The target is MC120L from Molluscipoxvirus.

Target sequence: MFVADNTLLLLPRGTPWPSGLTAGGRVLTPFNARAYVHVAHTDEPFDVDERVPAVCMVNPTYEQLLRTCVFLRRRRWGGELRLLLERRRDAQPFCG

Starting nanobody, numbered sequentially along the chain: QVQLQESGGGLVQAGGSLRLSCAASGRTSSISLMGWFRQAPGKEREFVAAINWRGGSTYDADSVKGRFAISRDNAKNTVYLQMNSLKPEDTAVYYCAANEYPYGIAHPDNYKYWGQGTQVTVSS

A model of the two together, with the target as the first chain:
């Protein structure tokens, strides 16, 4: 799955780093990711602004997804919300 | 570069109050997020509170909600942490931190700039 530079990546806590993420022509690892994307955890505070072209949630629960959609709508953020599901690597927009 | 200088730490009785200050200098126009972390001996650095300079939104950890309040003085490039109803478990070194982006507010790896820390000690 390819993500744009400055994508905000939302990771679940306590799970391995997702495989198959690329940005800037490179496979993202825990050691190189912050050179291309922003990293936060799904259940921790985060924010967005116009400099973030996309938010990518990794394996969110339904509640986490709904809460994030509500938050992004409240911010009037115009970027793309994407999902990376471990069994399905072709993420699709769910809101926005 | 951005430099951060904390002040206002010290010794206080339980139930008391302190106000921490963090003055930012240098290329401050690029800063969108400023906040406070704390670290007690033998523990990991813990998020306390932050403010998004571009929108004024504030965030606080559940452990300090209702007791601590973050604010800013735009004219002085300074953020404040008002700490009320202090408890012995609030004893820690408090660090000011800042970043160019307001994303991942509670994660210390997302903060590019750090102060040297100021000790807060709450006696029983």
């Amino acid at each position: 799955m390819f993500v744009a530079d400055n994508t905000l990546l939302l990771l679940p806590r306590g799970t391995p780093w997702p495989s198959g993420l690329t940005a800037g022509g490179r496979v993202l690892t825990p050691f190189n990711a912050r050179a291309y994307v922003h990293v936060a955890h799904t259940d921790e505070p985060f924010d967005v602004d116009e400099r973030v072209p996309a938010v990518c949630m990794v394996n969110p629960t339904y509640e986490q997804l709904l809460r994030t959609c509500v938050f992004l709508r409240r911010r009037r953020w115009g970027g793309e919300l994407r999902l990376l599901l471990e069994r399905r690597r072709d993420a699709q927009p769910f809101c926005g | 570069q951005v430099q951060l200088q904390e002040s206002g730490g010290g010794l206080v009785q339980a139930g008391g109050s302190l106000r921490l200050s963090c003055a930012a200098s240098g290329r401050t126009s690029s800063i969108s997020l400023m906040g406070w972390f704390r670290q007690a001996p033998g523990k990991e650095r813990e998020f306390v509170a932050a403010i998004n300079w571009r929108g004024g939104s504030t965030y606080d950890a559940d452990s300090v909600k209702g007791r601590f309040a973050i604010s800013r003085d735009n004219a002085k490039n300074t953020v404040y942490l008002q700490m009320n109803s202090l408890k012995p478990e609030d004893t820690a070194v408090y660090y000011c931190a800042a970043n160019e982006y307001p994303y991942g507010i509670a994660h210390p790896d997302n903060y590019k700039y750090w102060g040297q820390g100021t000790q807060v000690t709450v006696s029983s």

All structures and binding changes described here are computational predictions, and none has been checked by experiment.

## Candidate 1: Y101->R

Y101->R, in the nanobody's CDR3, is predicted to impair binding. The parent's tyrosine lies against target H38 and R51, whereas with arginine the model cannot place the nanobody reliably. Losing the ring while bringing a positive charge near R51 may be too costly in this parent, which is retained.

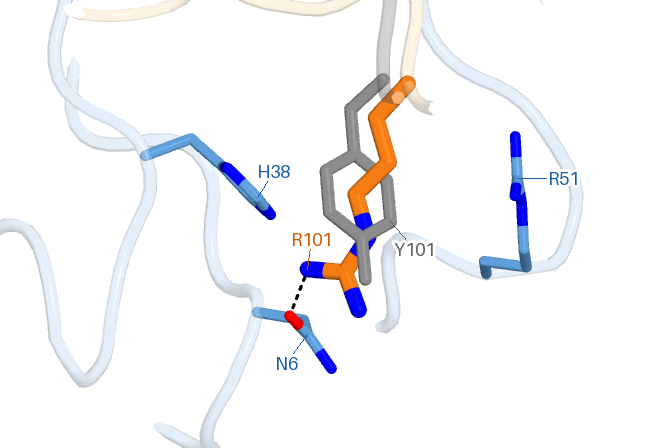
Y101->R with target N6, H38 and R51, showing the old side chain in gray, the new one in orange and the target's residues in blue. The close-ups each come from a single predicted structure, whose polar contacts are dashed; the text follows the consensus of the predictions, so the two can differ.

## Candidate 2: Y101->K

With Y101->K, predicted binding is weaker. Lysine also replaces the ring that meets target H38 and R51 with a flexible, positive chain, and the binding mode is again uncertain. The starting design seems to depend on those ring contacts, and it stays the parent.

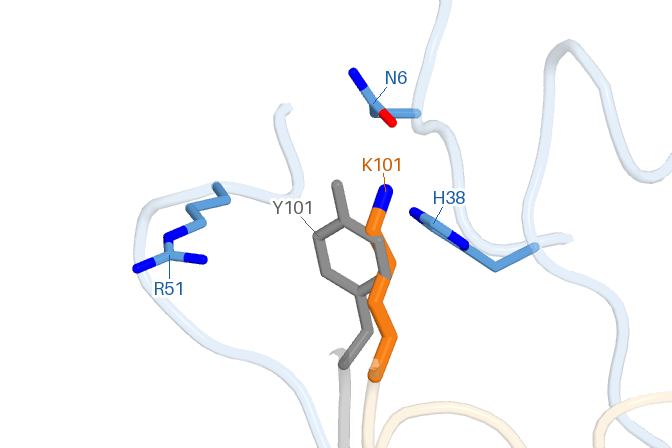
Y101->K beside target N6, H38 and R51.

## Candidate 3: D109->E

D109->E leaves predicted affinity essentially unchanged. The CDR3 aspartate only grazes target R34. A longer acid might be expected to reach that arginine, but the glutamate makes no lasting contact with the target. The mutation is not kept.

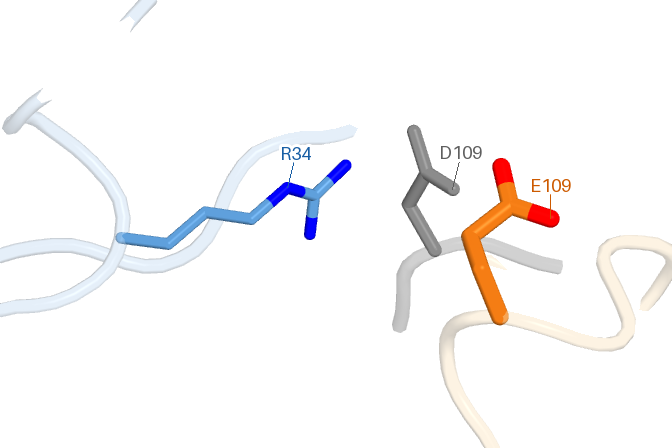
D109->E near target R34.

## Candidate 4: R54->S + N110->Y

R54->S + N110->Y ranks lower in predicted binding. In the parent, R54 of CDR2 forms salt bridges with target D49 and E50, while N110 of CDR3 hydrogen-bonds to target R34 and the backbone of V39. The candidate has no dependable placement. Removing the charge that matches the acidic pair is a plausible cause, but the mutations' effects cannot be separated, and both are dropped.

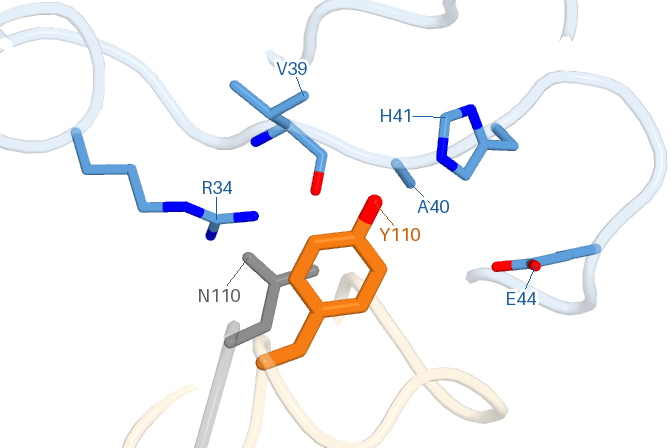
N110->Y with target R34, V39, A40, H41 and E44.

## Candidate 5: G104->A

G104->A is predicted to improve binding greatly. The CDR3 glycine brushes target V39, A40 and P45, and alanine only brushes the first two, so direct contact explains little.

The surroundings change more. Nanobody Y103 gains a hydrogen bond to target R51, while S32, E100 and Y101 lose their contacts with that arginine. Nanobody A106 now rests against target E44. Alanine allows fewer backbone conformations than glycine and may steady the loop in a better-fitting shape. This candidate becomes the parent.

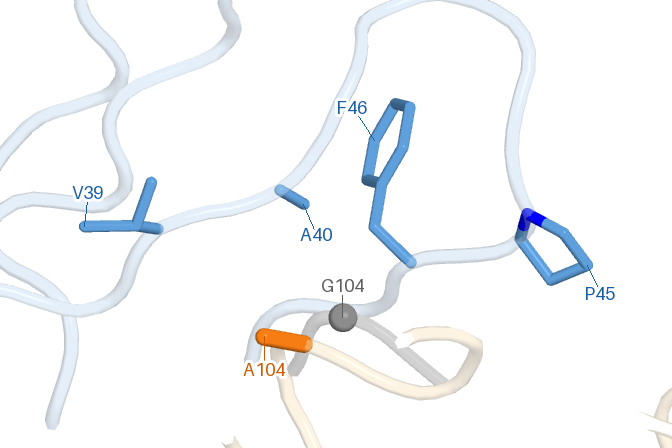
G104->A beside target V39, A40, P45 and F46.

## Candidate 6: Y59->W

Predicted affinity decreases with Y59->W in CDR2. Both rings lie against target P45 and D47, but tryptophan lacks the hydroxyl and loses tyrosine's hydrogen bond to D47. Elsewhere, nanobody Y101 regains contact with target R51, and A104 settles against target A40. In this parent, those gains apparently do not repay the lost bond, so the mutation is set aside.

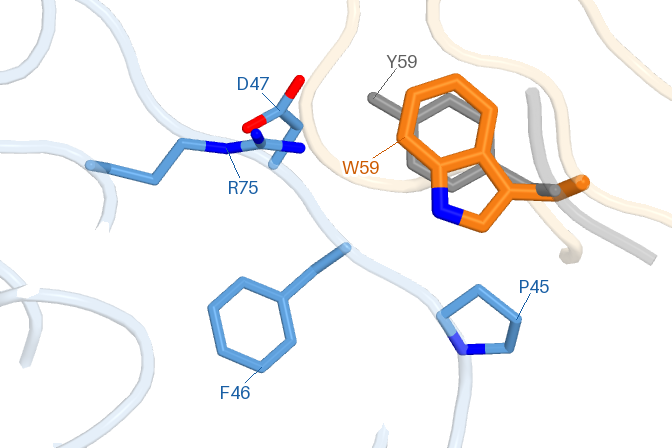
Y59->W with target P45, F46, D47 and R75.

## Candidate 7: Y59->W + Y101->K + H107->S

Y59->W + Y101->K + H107->S is more likely to bind, by the model. W59 again covers target P45 and D47 without the hydrogen bond. K101 takes over tyrosine's contact with target H38. At CDR3 position 107, histidine skims target E44, and serine skims both E44 and R34.

These contacts do not explain the gain, and the first two mutations each ranked lower alone. Lysine may be tolerated now because position 101 no longer leans on target R51 in the A104 parent. The smaller serine could also help, but it is not tested alone. All three mutations are carried forward.

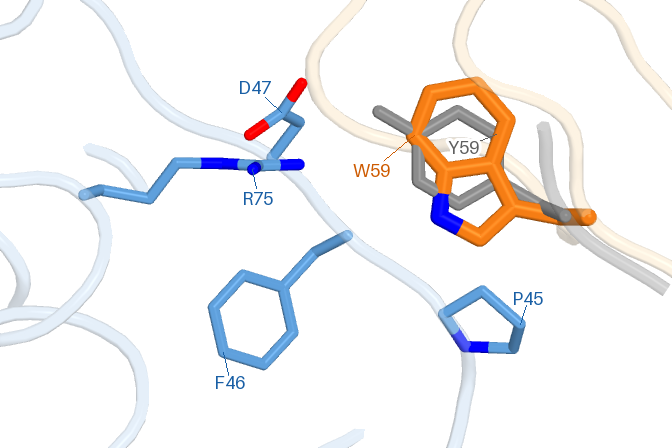
Y59->W in the combined candidate, with target P45, F46, D47 and R75.

## Candidate 8: S32->G + A106->G

Predicted binding is stronger with S32->G + A106->G. Position 32, in CDR1, has no stable target contact before or after. In CDR3, A106 lies against target E44 and P45, whereas G106 makes a backbone-to-backbone hydrogen bond with P45. The nanobody's framework residue F47 also reaches that proline, and I105 replaces Y103 in nestling against target D47.

Removing the methyl group may let the two backbones approach more closely, although a contribution from G32 cannot be excluded. The pair enters the parent.

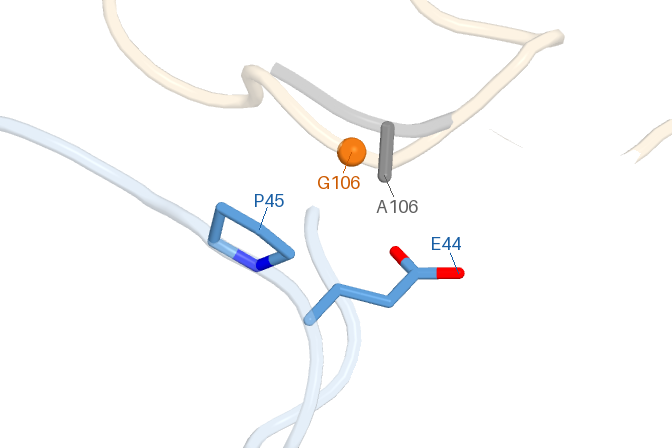
A106->G next to target E44 and P45.

## Candidate 9: K101->H + S107->G

K101->H + S107->G ranks about level with the parent in predicted binding. Histidine keeps lysine's contact with target H38 and removes the positive charge near target R51. G107 loses serine's faint contact with target R34 but still grazes E44, and the close contact with target D47 passes from nanobody I105 back to Y103. Easing the charge repulsion brings no evident net benefit in this pairing, so the parent stands.

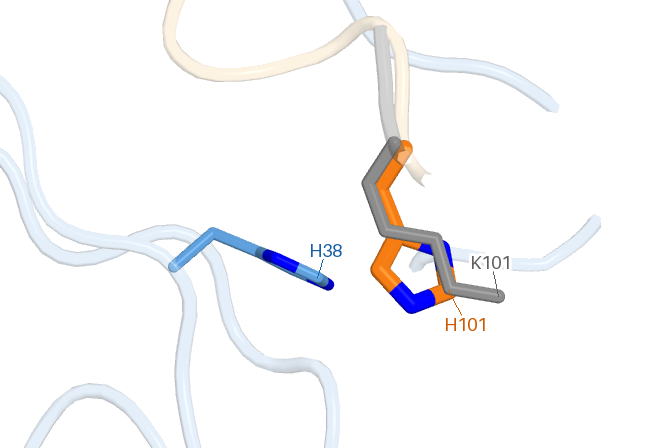
K101->H against target H38.

## Candidate 10: Y103->I + D109->S

Y103->I + D109->S is predicted to impair binding severely. The parent's Y103 sits against target H38, V48, D49 and V52, hydrogen-bonds to D49 and R51, and pairs its backbone with that of D47. Isoleucine keeps the backbone bond and fits among target L8, H38, D47, V48 and V52, but it cannot make the side-chain hydrogen bonds. Nanobody R54 also loses its salt bridge to target E50.

S109 gains a hydrogen bond to target R34, which the aspartate only approached. The polar losses probably outweigh this, and neither mutation is kept.

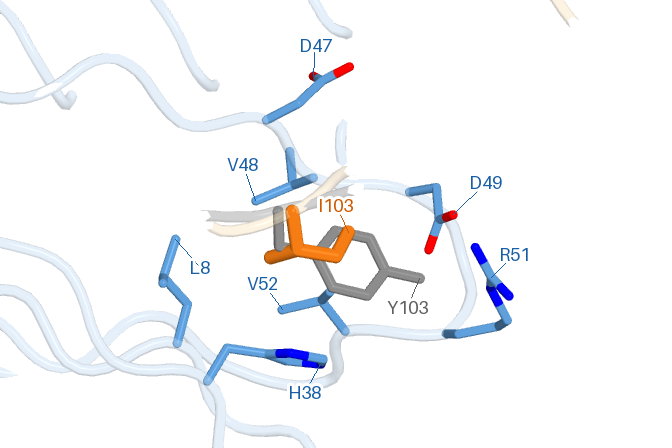
Y103->I among target L8, H38, D47, V48, D49, R51 and V52.

## Candidate 11: W59->Y + Y103->D + I105->V

Predicted affinity decreases sharply with W59->Y + Y103->D + I105->V, and the model finds no convincing complex. Aspartate would put a short, negative side chain near target D47, D49 and the nonpolar V48 and V52. Valine shortens I105, which in the parent lies along target P45, F46 and D47, while tyrosine shrinks the ring at position 59. The aspartate looks the most disruptive, though it is not isolated here. The parent is unchanged.

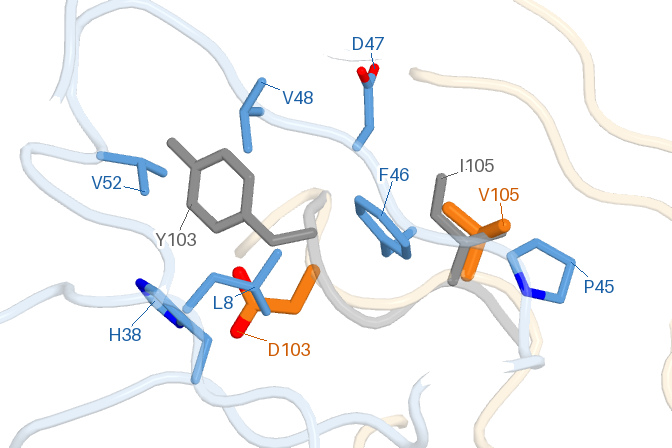
Y103->D + I105->V laid onto the parent's pose, with target L8, H38, P45, F46, D47, V48 and V52.

## Candidate 12: S57->L + Y103->K + S107->Q

By the model, S57->L + Y103->K + S107->Q is far less likely to bind. Both serines are peripheral in the parent, with S57 of CDR2 just reaching target R75, and S107 just reaching target R34 and E44. The candidate's placement is too uncertain to read new contacts. Lysine could in principle pair with target D49, but it lacks tyrosine's flat surface, a likely liability among the three changes. All are discarded.

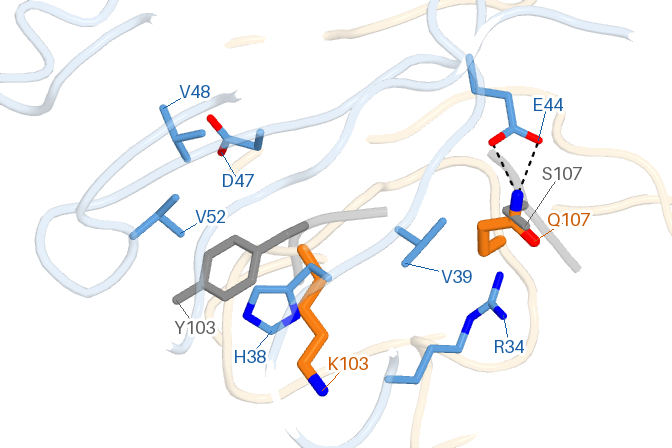
Y103->K + S107->Q with target R34, H38, V39, E44, D47, V48 and V52.

## Candidate 13: A104->T + S107->F

A104->T + S107->F gives weaker predicted binding. Alanine fits against target A40, while threonine meets H38 instead. Phenylalanine exchanges serine's light contacts for one with target H41. At target D47, nanobody N52 gains a hydrogen bond and Y103 displaces I105 as the close neighbor. The extra bulk may shift CDR3 from its preferred seat, though either mutation could be responsible. The smaller residues stay.

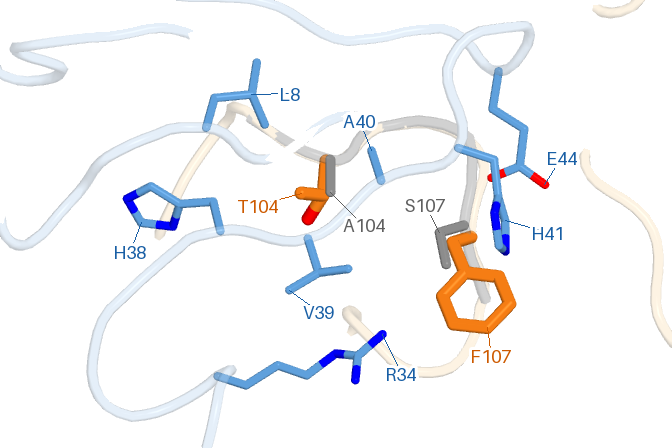
A104->T + S107->F with target L8, R34, H38, V39, A40, H41 and E44.

## Candidate 14: Y103->V

Y103->V causes a large decrease in predicted affinity. Valine touches target L8, H38 and V52 and keeps the backbone bond to D47, but it gives up the contact with V48 and the hydrogen bonds to D49 and R51. Nanobody R54 loses target E50, and I105 loses target D47.

This single mutation isolates the value of Y103, which is retained. Together with the isoleucine result, it suggests that hydrophobic character is not enough, and that the site favors a ring with a polar tip.

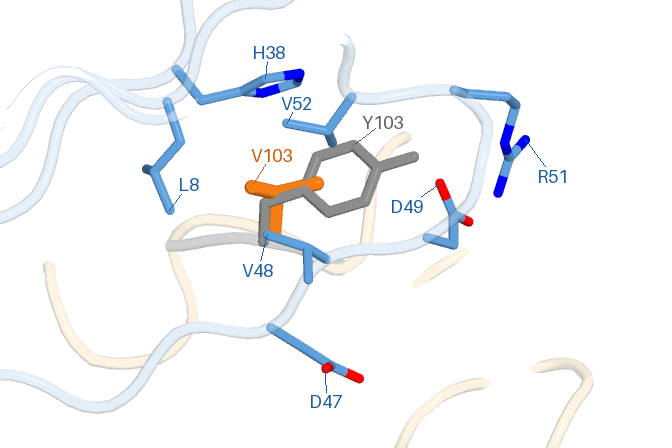
Y103->V among target L8, H38, D47, V48, D49, R51 and V52.

## Candidate 15: Y103->R + S107->G

Y103->R + S107->G ranks far lower in predicted binding, with no trustworthy arrangement of the complex. Arginine is long and can donate hydrogen bonds, but it would bring a positive charge toward target R51 and the nonpolar V48 and V52. Position 107 contributes only glancing contacts, and glycine there was tolerated in candidate 9, so the loss of Y103 is the likelier cause. The parent is kept.

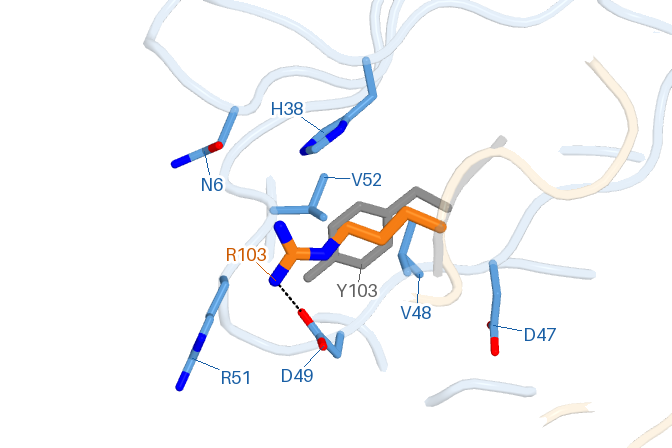
Y103->R with target N6, H38, D47, V48, D49, R51 and V52.

## Candidate 16: W59->Y

The reversion W59->Y makes no appreciable difference to predicted binding. Tyrosine restores the hydrogen bond to target D47 and still lies against it, but loses tryptophan's contact with P45. The two effects seem to balance here, unlike in candidate 6, so the preferred ring appears to depend on the rest of the nanobody. W59 remains.

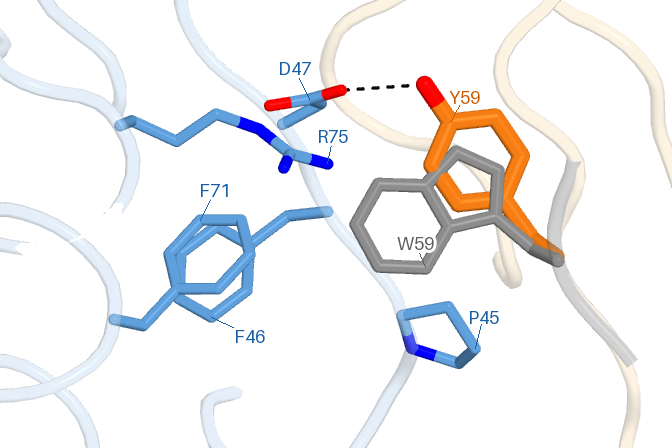
W59->Y with target P45, F46, D47, F71 and R75.

## Candidate 17: P108->A + N110->Y

Predicted affinity increases with P108->A + N110->Y. Neither proline nor alanine at CDR3 position 108 holds a contact with the target. N110 only grazes target R34 in this parent, whereas Y110 both lies against target H38 and hydrogen-bonds to it.

That new contact may explain the gain, though removing proline could also help the loop adjust. N110->Y ranked lower in candidate 4, but there it replaced a hydrogen-bonded asparagine and came with the loss of R54. Both mutations are kept.

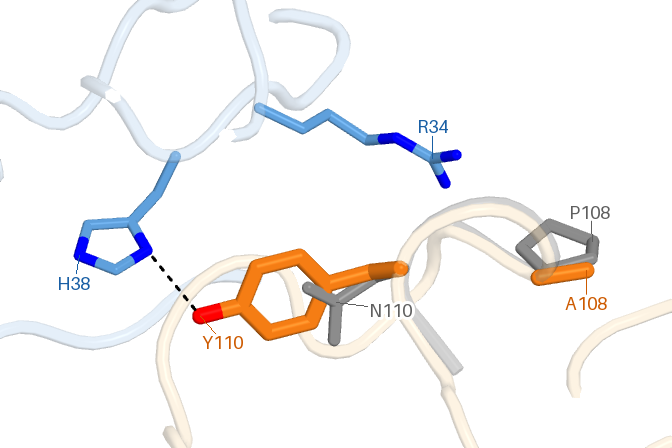
P108->A + N110->Y with target R34 and H38.

## The final design

Candidate 17 is the best design overall, with far stronger predicted binding than the start and a confidently modelled interface. It carries S32->G + Y59->W + Y101->K + G104->A + A106->G + H107->S + P108->A + N110->Y.

Final sequence: QVQLQESGGGLVQAGGSLRLSCAASGRTSSIGLMGWFRQAPGKEREFVAAINWRGGSTWDADSVKGRFAISRDNAKNTVYLQMNSLKPEDTAVYYCAANEKPYAIGSADYYKYWGQGTQVTVSS

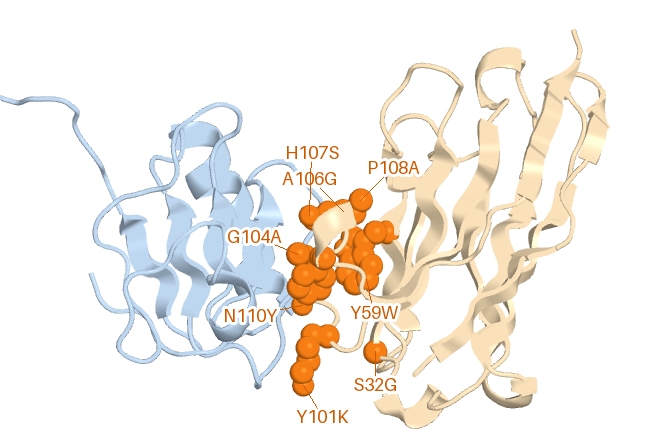
The final complex, with the target in pale blue, the nanobody in pale orange and the side chains that differ from the start as orange spheres.

## What the predictions favor against MC120L

The predictions favor a CDR3 that lies along the target loop from P45 to V52, with nanobody positions 103, 105 and 106 bonding to its backbone. Tyrosine at 103 is central, offering a ring for target H38, V48 and V52 and hydrogen bonds for D49 and R51. Next to it, the model prefers alanine at 104 against target A40. The best design continues with hydrophobic I105 along target P45 to D47, and glycine at 106.

In CDR2, the favored arrangement has a positive R54 facing target D49 and E50, N52 hydrogen-bonding to target D47, and either tyrosine or tryptophan at 59. Framework F47 adds a ring against target P45. Target H38 is met by nanobody Y110 and by position 101, which accepts tyrosine, lysine or histidine in the later designs.

The clearest thing to avoid is replacing Y103, since every candidate with an aliphatic or charged residue there ranks far lower. The predictions also disfavor enlarging 104 and 107 together, and placing a positive charge at 101 while its ring still rests on target R51. Removing R54 looks risky, although that change is never tested alone.